The target was an archaeal DUF559 domain-containing protein.

Target sequence: MSWPNHLTKLSNESYKHFVAKAILFWILRDMKHDVSSEWKVPNGYVDLCDKTTRTLYEIEFHVSKSYRNRKIEQYRMPGYEIIIVDCTRLPSNVEEIRKYLEQFVVPD

Starting nanobody, numbered sequentially along the chain: QVQLVESGGGLVQAGGSLRLSCAASGRTSSIVSMGWFRQAPGKEREFVAAITRKLGDTYYADSVKGRFTISRDNAKNTVYLQMNSLKPEDTAVYYCAAGKQVPDPDMTDDWYDYWGQGTQVTVSS

A model of the two together, with the target as the first chain:
């Protein structure tokens, strides 16, 4: 279920993936953006949808160029831009994680 | 959807300086990093320098450390490469690049989504 400004952890989601999703979610919420998790797109679900900037964020821990390109095509949605958040080298410190994730944020 | 335009190339004597500029236009809000690559005749294109848009973290190839400085002006969506103490081996076409990813540790061109047309830098001895 995709409630506005609500964060959902999936039962099969690793805690590392959820922590990255949660930190990114609250970065966007602190900017006062309208954000939903597990957002339905024509060919699946994305981790976060920022409705304020019309940006889709997908968090990935094993990113190659070919994988990124396939995900961009899979999640294509008219009027939205998809950002693959490459967490292959995600830091282990929460403040460093926040700074790293902030680099991918699309401002309004 | 992003266009990159380089300027500032030219002919300079060894030991001299040049400043390259790269202006980004179009849908620039999702750009994470911008940088410079160069290609000499008969050689592979190689990384020179990169800077992240939000944090301003800088990355340099070993061959240019201490001589080149990358900087940015986010209000103008522009990056600059200040090239000092130029050597004949710096002669190349310099390409501006922009991407939606943080620069990878190997500094490969595979991760850059947008490229400029290139500007020639020639360093005479």
């Amino acid at each position: 279920m995709s409630w506005p400004n609500h964060l959902t952890k999936l039962s099969n989601e690793s805690y590392k993936h959820f922590v990255a999703k949660a930190i990114l979610f609250w970065i966007l919420r602190d900017m006062k953006h309208d954000v939903s998790s597990e957002w339905k797109v024509p060919n699946g679900y994305v981790d976060l949808c920022d409705k304020t900037t019309r940006t889709l964020y997908e968090i990935e821990f094993h990113v190659s160029k070919s994988y990124r390109n396939r995900k961009i095509e899979q999640y294509r949605m008219p009027g939205y831009e998809i950002i693959i958040v490459d967490c292959t080298r995600l830091p282990s410190n929460v403040e460093e994680i926040r700074k790293y994730l902030e680099q991918f944020v699309v401002p309004d | 959807q992003v266009q990159l335009v380089e300027s500032g190339g030219g002919l300079v004597q060894a030991g001299g300086s040049l400043r390259l500029s790269c202006a980004a236009s179009g849908r620039t809000s999702s750009i994470v990093s911008m940088g410079w690559f160069r290609q000499a005749p008969g050689k592979e294109r190689e990384f020179v320098a990169a800077i992240t848009r939000k944090l301003g973290d800088t990355y340099y190839a070993d061959s240019v450390k201490g001589r080149f400085t990358i900087s940015r002006d986010n209000a103008k969506n522009t990056v600059y490469l200040q090239m000092n103490s130029l050597k004949p081996e710096d002669t190349a076409v310099y390409y501006c690049a922009a991407g939606k990813q943080v620069p990878d540790p190997d500094m490969t061109d595979d991760w850059y989504d947008y490229w400029g047309q290139g500007t020639q830098v020639t360093v005479s001895s």

All structures, and every verdict on whether a change strengthened, weakened or preserved binding, came from computation rather than measurement.

## Mutant 1

Changing the nanobody's D to R at position 104 and D to Q at position 113 left predicted binding about the same, so the starting design remained the current lead. In CDR3, R104 formed a salt bridge with target D86 but sat near the like charge of target R89, while Q113 gave up a salt bridge to target R68. Gains and losses may have cancelled.

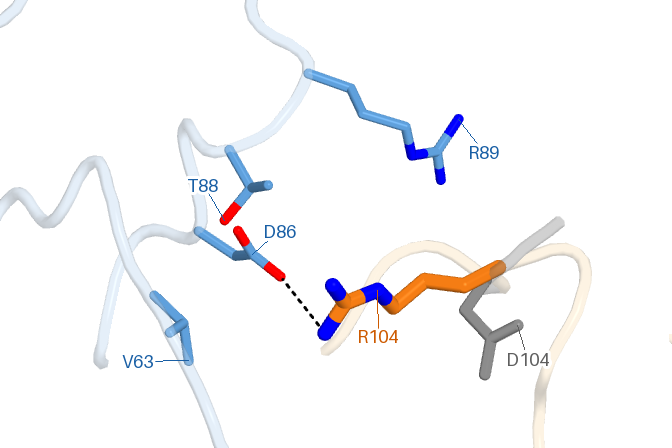
D to R at position 104, with the old side chain gray, the new one orange and target residues, including D86 and R89, blue. Throughout, dashed lines are the polar contacts of just the one model drawn; a bond that most other predictions lack is treated as absent in the text.

## Mutant 2

With I to L at position 31 and V to I at position 102, the nanobody was predicted to bind more tightly and became the current lead. Neither residue at 31 made steady target contact. Like the valine, I102 rested against target Y100, Q103 and F104, and its extra carbon may have filled this largely aromatic patch better, though neither change was tested alone. Binder S29 also gained contact with target P107, and binder K54 a hydrogen bond to the target's E102 backbone.

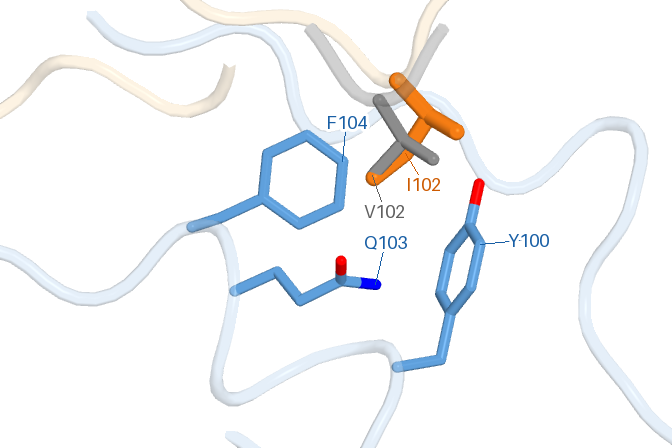
V to I at position 102, beside target Y100, Q103 and F104.

## Mutant 3

Together, V to T at position 32, T to L at position 52 and K to R at position 100 were expected to hurt greatly. In the current lead, V32 lay against target Q103 and F104, T52 grazed Q103, and K100 paired with target E81. The mutant could not be placed reliably, so the cause was unclear, although threonine would have brought a hydroxyl into a nonpolar contact.

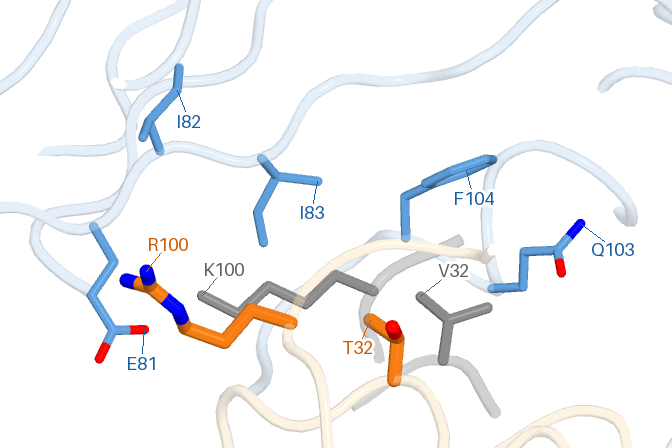
K to R at position 100 and V to T at position 32, with target E81, Q103 and F104.

## Mutant 4

The mutant carrying T to S at position 52, I to T at position 102 and D to Y at position 104 underperformed badly in silico. No dependable complex emerged. Threonine probably covered target Y100 and F104 less well than isoleucine, and tyrosine could not keep the salt bridge that D104 made with target R89 in the current lead.

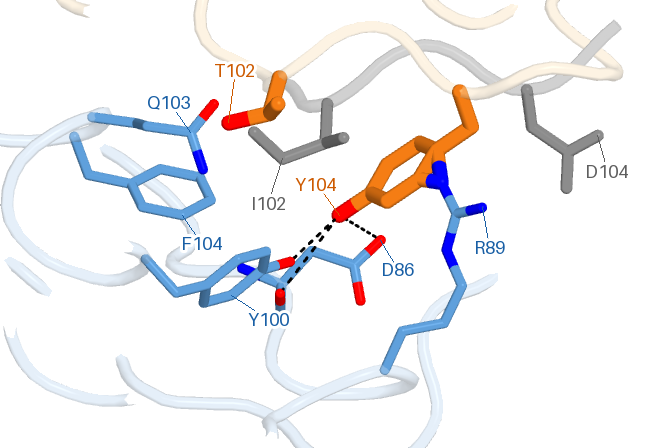
D to Y at position 104 and I to T at position 102, with target R89, Y100 and F104.

## Mutant 5

Changing S to D at position 30, I to Y at position 102 and D to T at position 113 was predicted to weaken binding sharply. The binding geometry was uncertain. Binder S30 had hydrogen-bonded to target E81, which aspartate might repel, and tyrosine may have been too bulky at 102. Threonine also removed the charge that had paired with target R68.

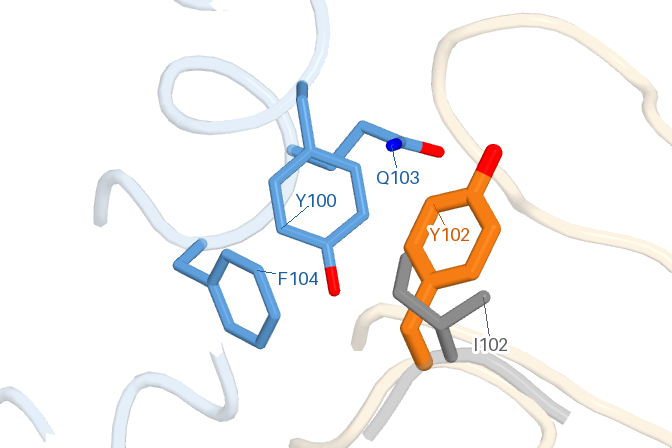
I to Y at position 102, overlaid on the current lead's pose near target Y100, Q103 and F104.

## Mutant 6

A much weaker binder was expected from V to Q at position 32 with T to S at position 108. Binder V32 had nestled against target Q103 and F104, and binder T108 had hydrogen-bonded to target K65. Serine kept a hydroxyl, making the long, polar glutamine the likelier culprit, but there was no trustworthy structure to check.

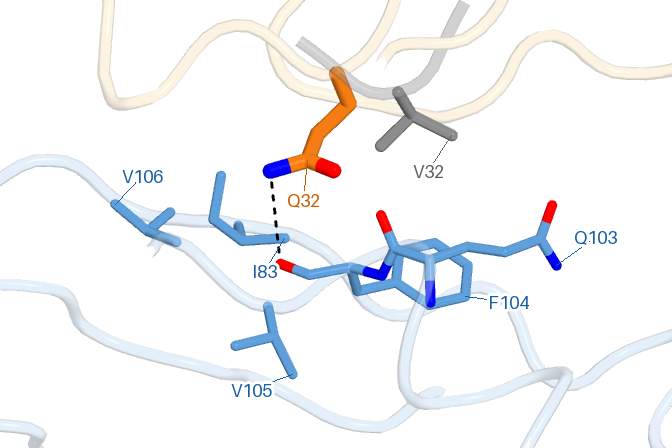
V to Q at position 32, near target I83, Q103 and F104.

## Mutant 7

The pairing of L to P at position 55 and D to N at position 104 was expected to hurt severely. No clear binding mode was found. Proline may have distorted CDR2 where leucine had touched target Q103, while neutral asparagine could not form a salt bridge with target R89.

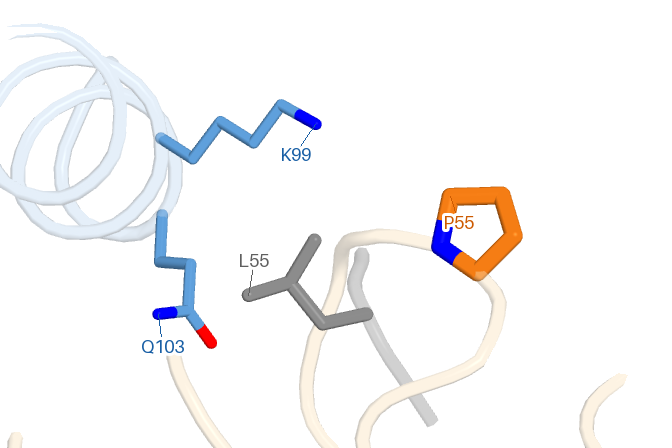
L to P at position 55, beside target K99 and Q103.

## Mutant 8

With S to F at position 29, V to I at position 32 and K to N at position 100, the nanobody was predicted to bind far more weakly. The old residues had met target P107, the Q103 and F104 pair, and E81, respectively. Larger CDR1 side chains may have crowded the interface, but the mutant's placement was too uncertain to tell.

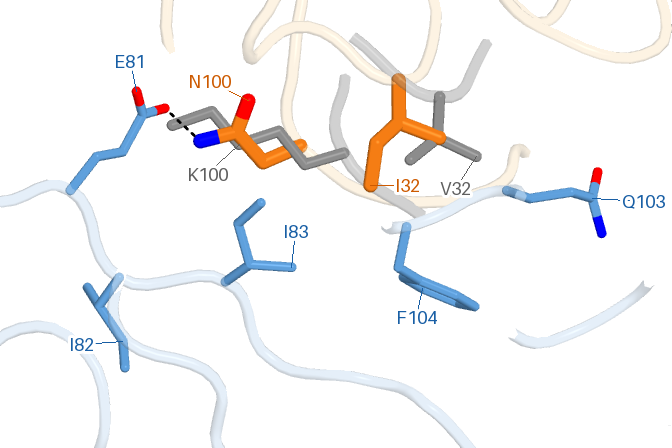
K to N at position 100 and V to I at position 32, with target E81, Q103 and F104.

## Mutant 9

The combination of K to Q at position 100, D to T at position 104 and Y to V at position 112 far outperformed the current lead in silico and replaced it. Q100 held target E81 through a hydrogen bond instead of a salt bridge, and T104 only brushed target R89. Whereas Y112 had lacked steady contact, the V112 backbone hydrogen-bonded to target K65.

Nearby, binder P103 and P105 engaged target R89, and binder D110 traded its salt bridge with target K65 for a hydrogen bond to that residue's backbone. The new backbone bonds suggested a better-seated CDR3, though no single change could be credited.

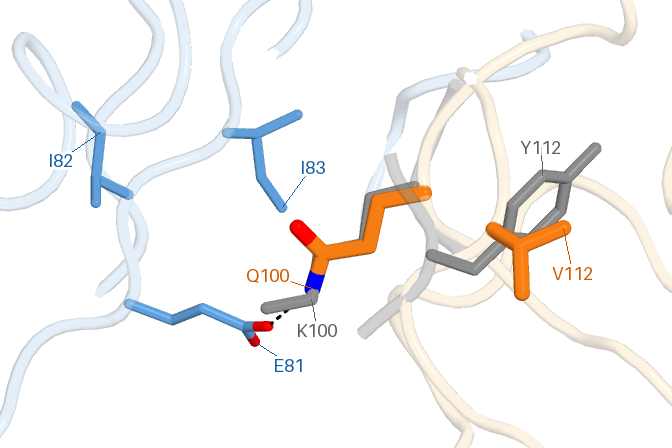
K to Q at position 100 and Y to V at position 112, with target E81, I82 and I83.

## Mutant 10

Changing T to N at position 52, R to W at position 53 and K to Y at position 54 was expected to give a much weaker binder. N52 gained a hydrogen bond to the target's Q103 backbone, and W53 found no steady partner. Y54 leaned on target E102 and P107 but lost lysine's bond to the E102 backbone. Binder V32 also left target Q103, and binder Q100 released target E81, suggesting that the remodelled CDR2 disturbed the other loops.

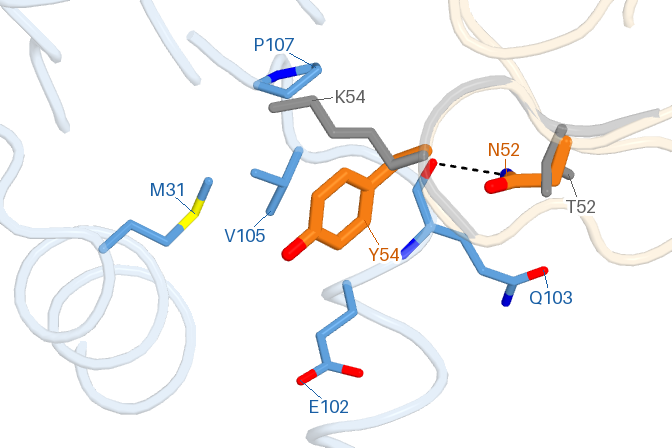
K to Y at position 54 and T to N at position 52, with the old binder overlaid on the new pose near target E102, Q103 and P107.

## Mutant 11

Introducing S to L at position 29 and L to S at position 55 was expected to hurt considerably. L29 lost serine's light touch on target V105 through P107, while S55 exchanged packing against target K99 and Q103 for a hydrogen bond to Q103. Binder V32 came away from both target Q103 and F104, perhaps the more costly loss.

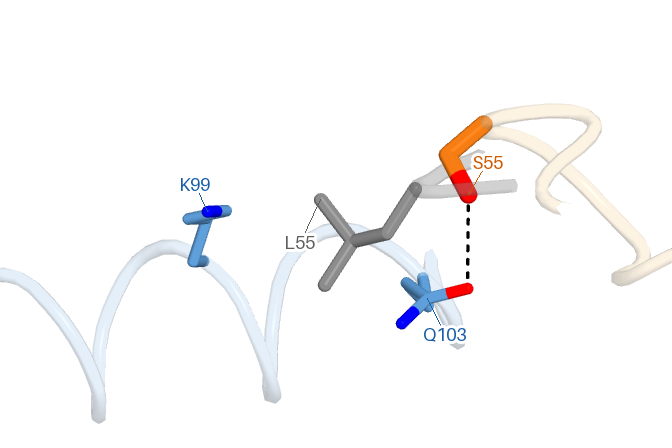
L to S at position 55, beside target K99 and Q103.

## Mutant 12

Far weaker binding was predicted for S to L at position 29 combined with Q to K at position 100. The modelling gave no reliable arrangement. Lysine at 100 had paired with target E81 in earlier leads, so suspicion fell on binder L29, shared with the previous mutant.

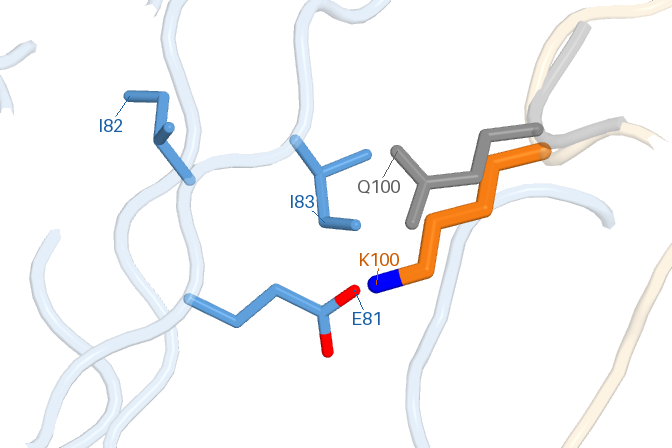
Q to K at position 100, overlaid on the current lead's pose near target E81, I82 and I83.

## Mutant 13

With S to F at position 29 and Q to T at position 101, the nanobody underperformed by a wide margin in silico. F29 reached target E81 and V106. The shorter T101 hydrogen-bonded to target D86, giving up glutamine's contact with target R68 and its bond to the target's I84 backbone. Binder K54 and L55 both lost their packing against target Q103, so the new contacts apparently came at CDR2's expense.

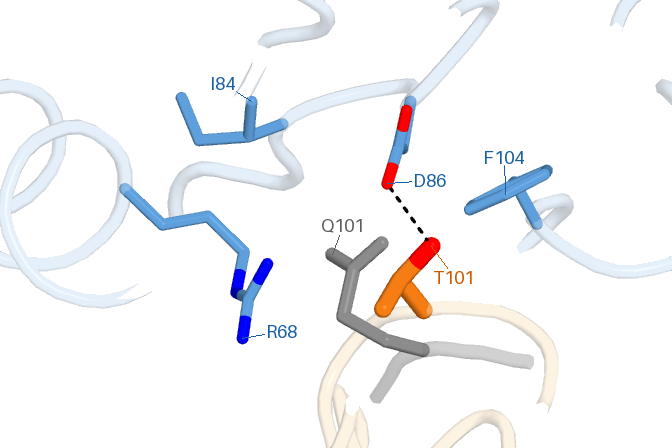
Q to T at position 101, among target R68, I84 and D86.

## Mutant 14

Combining L to S at position 55 with Q to K at position 100 was expected to yield a stronger binder, and this mutant became the current lead. S55 hydrogen-bonded to target Q103 in place of leucine's packing, and K100 turned the hydrogen bond with target E81 back into a salt bridge. Each change had fared poorly alongside binder L29, which strengthened the inference that this leucine had been the liability.

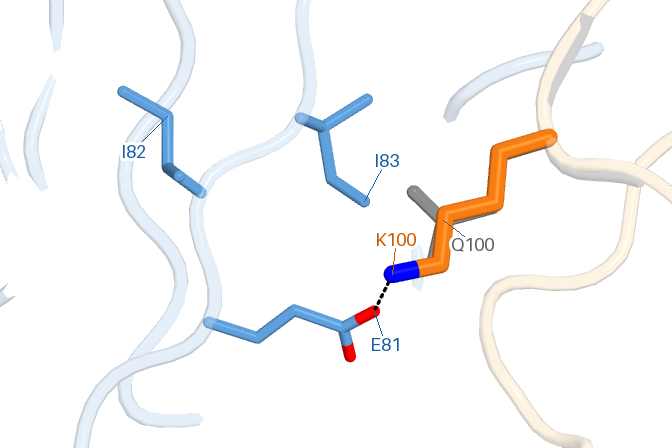
Q to K at position 100, with target E81, I82 and I83.

## Mutant 15

The set of S to Y at position 30, I to S at position 102 and D to L at position 109 was expected to hurt greatly. No convincing complex was obtained. Tyrosine may not have fitted where S30 bonded to target E81, and serine offered little surface to target Y100 and F104. Binder D109 had only skimmed target K65.

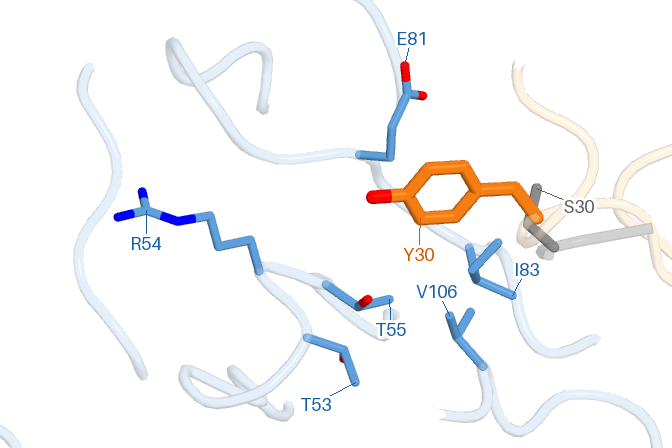
S to Y at position 30, near target E81, I83 and V106.

## Mutant 16

Changing S to L at position 55 and D to N at position 110 made little difference to predicted binding, and the current lead was kept. L55 again lay against target Q103 instead of hydrogen-bonding to it. N110 lost the salt bridge with target R68 but kept its backbone bond there and added a bond to the target's K65 backbone, possibly an even trade.

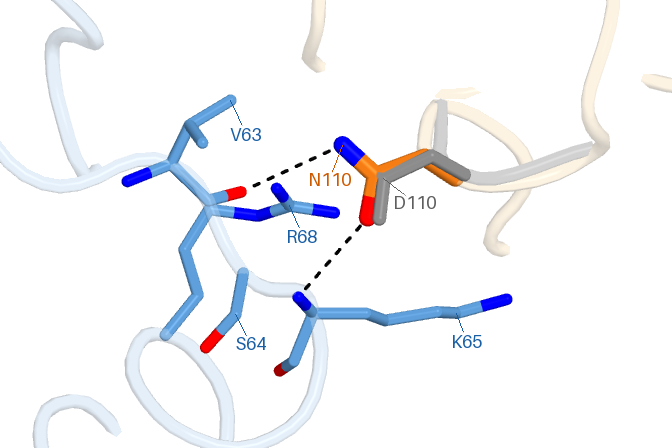
D to N at position 110, near target K65 and R68.

## The final design

Mutant 14 was the best overall and was predicted to bind far more tightly than the start. It carried I to L at position 31, L to S at position 55, V to I at position 102, D to T at position 104 and Y to V at position 112.

Final sequence: QVQLVESGGGLVQAGGSLRLSCAASGRTSSLVSMGWFRQAPGKEREFVAAITRKSGDTYYADSVKGRFTISRDNAKNTVYLQMNSLKPEDTAVYYCAAGKQIPTPDMTDDWVDYWGQGTQVTVSS

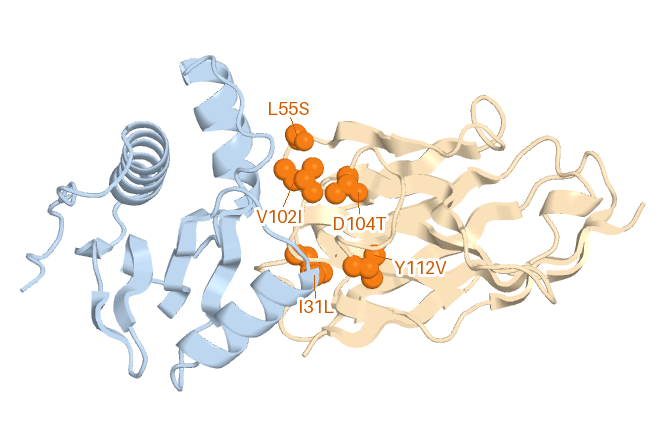
The final complex, with the target pale blue, the binder pale orange and side chains that differ from the start as orange spheres.

## What the predictions favored

The predictions favored branched, nonpolar side chains on the target's aromatic helical patch: binder I102 against target Y100, Q103 and F104, and binder V32 against the latter two. Polar contacts surrounded them. Binder R27, S30 and K100 met acidic target E81, with glutamine also workable at 100. Binder K54 and Q101 were long enough to bond to the target backbone, while either serine or leucine at 55 suited target Q103. CDR3 backbone bonds held target K65, R68 and R89, and the binder's salt bridges from 104, 110 and 113 appeared dispensable.

The predictions disfavored mutants with bulky residues at binder position 29, aspartate or tyrosine at 30, replacements for V32, K54 or Q101, proline at 55, or small polar or aromatic residues at 102. Since those changes always came with others, each is a warning sign rather than a proven cause.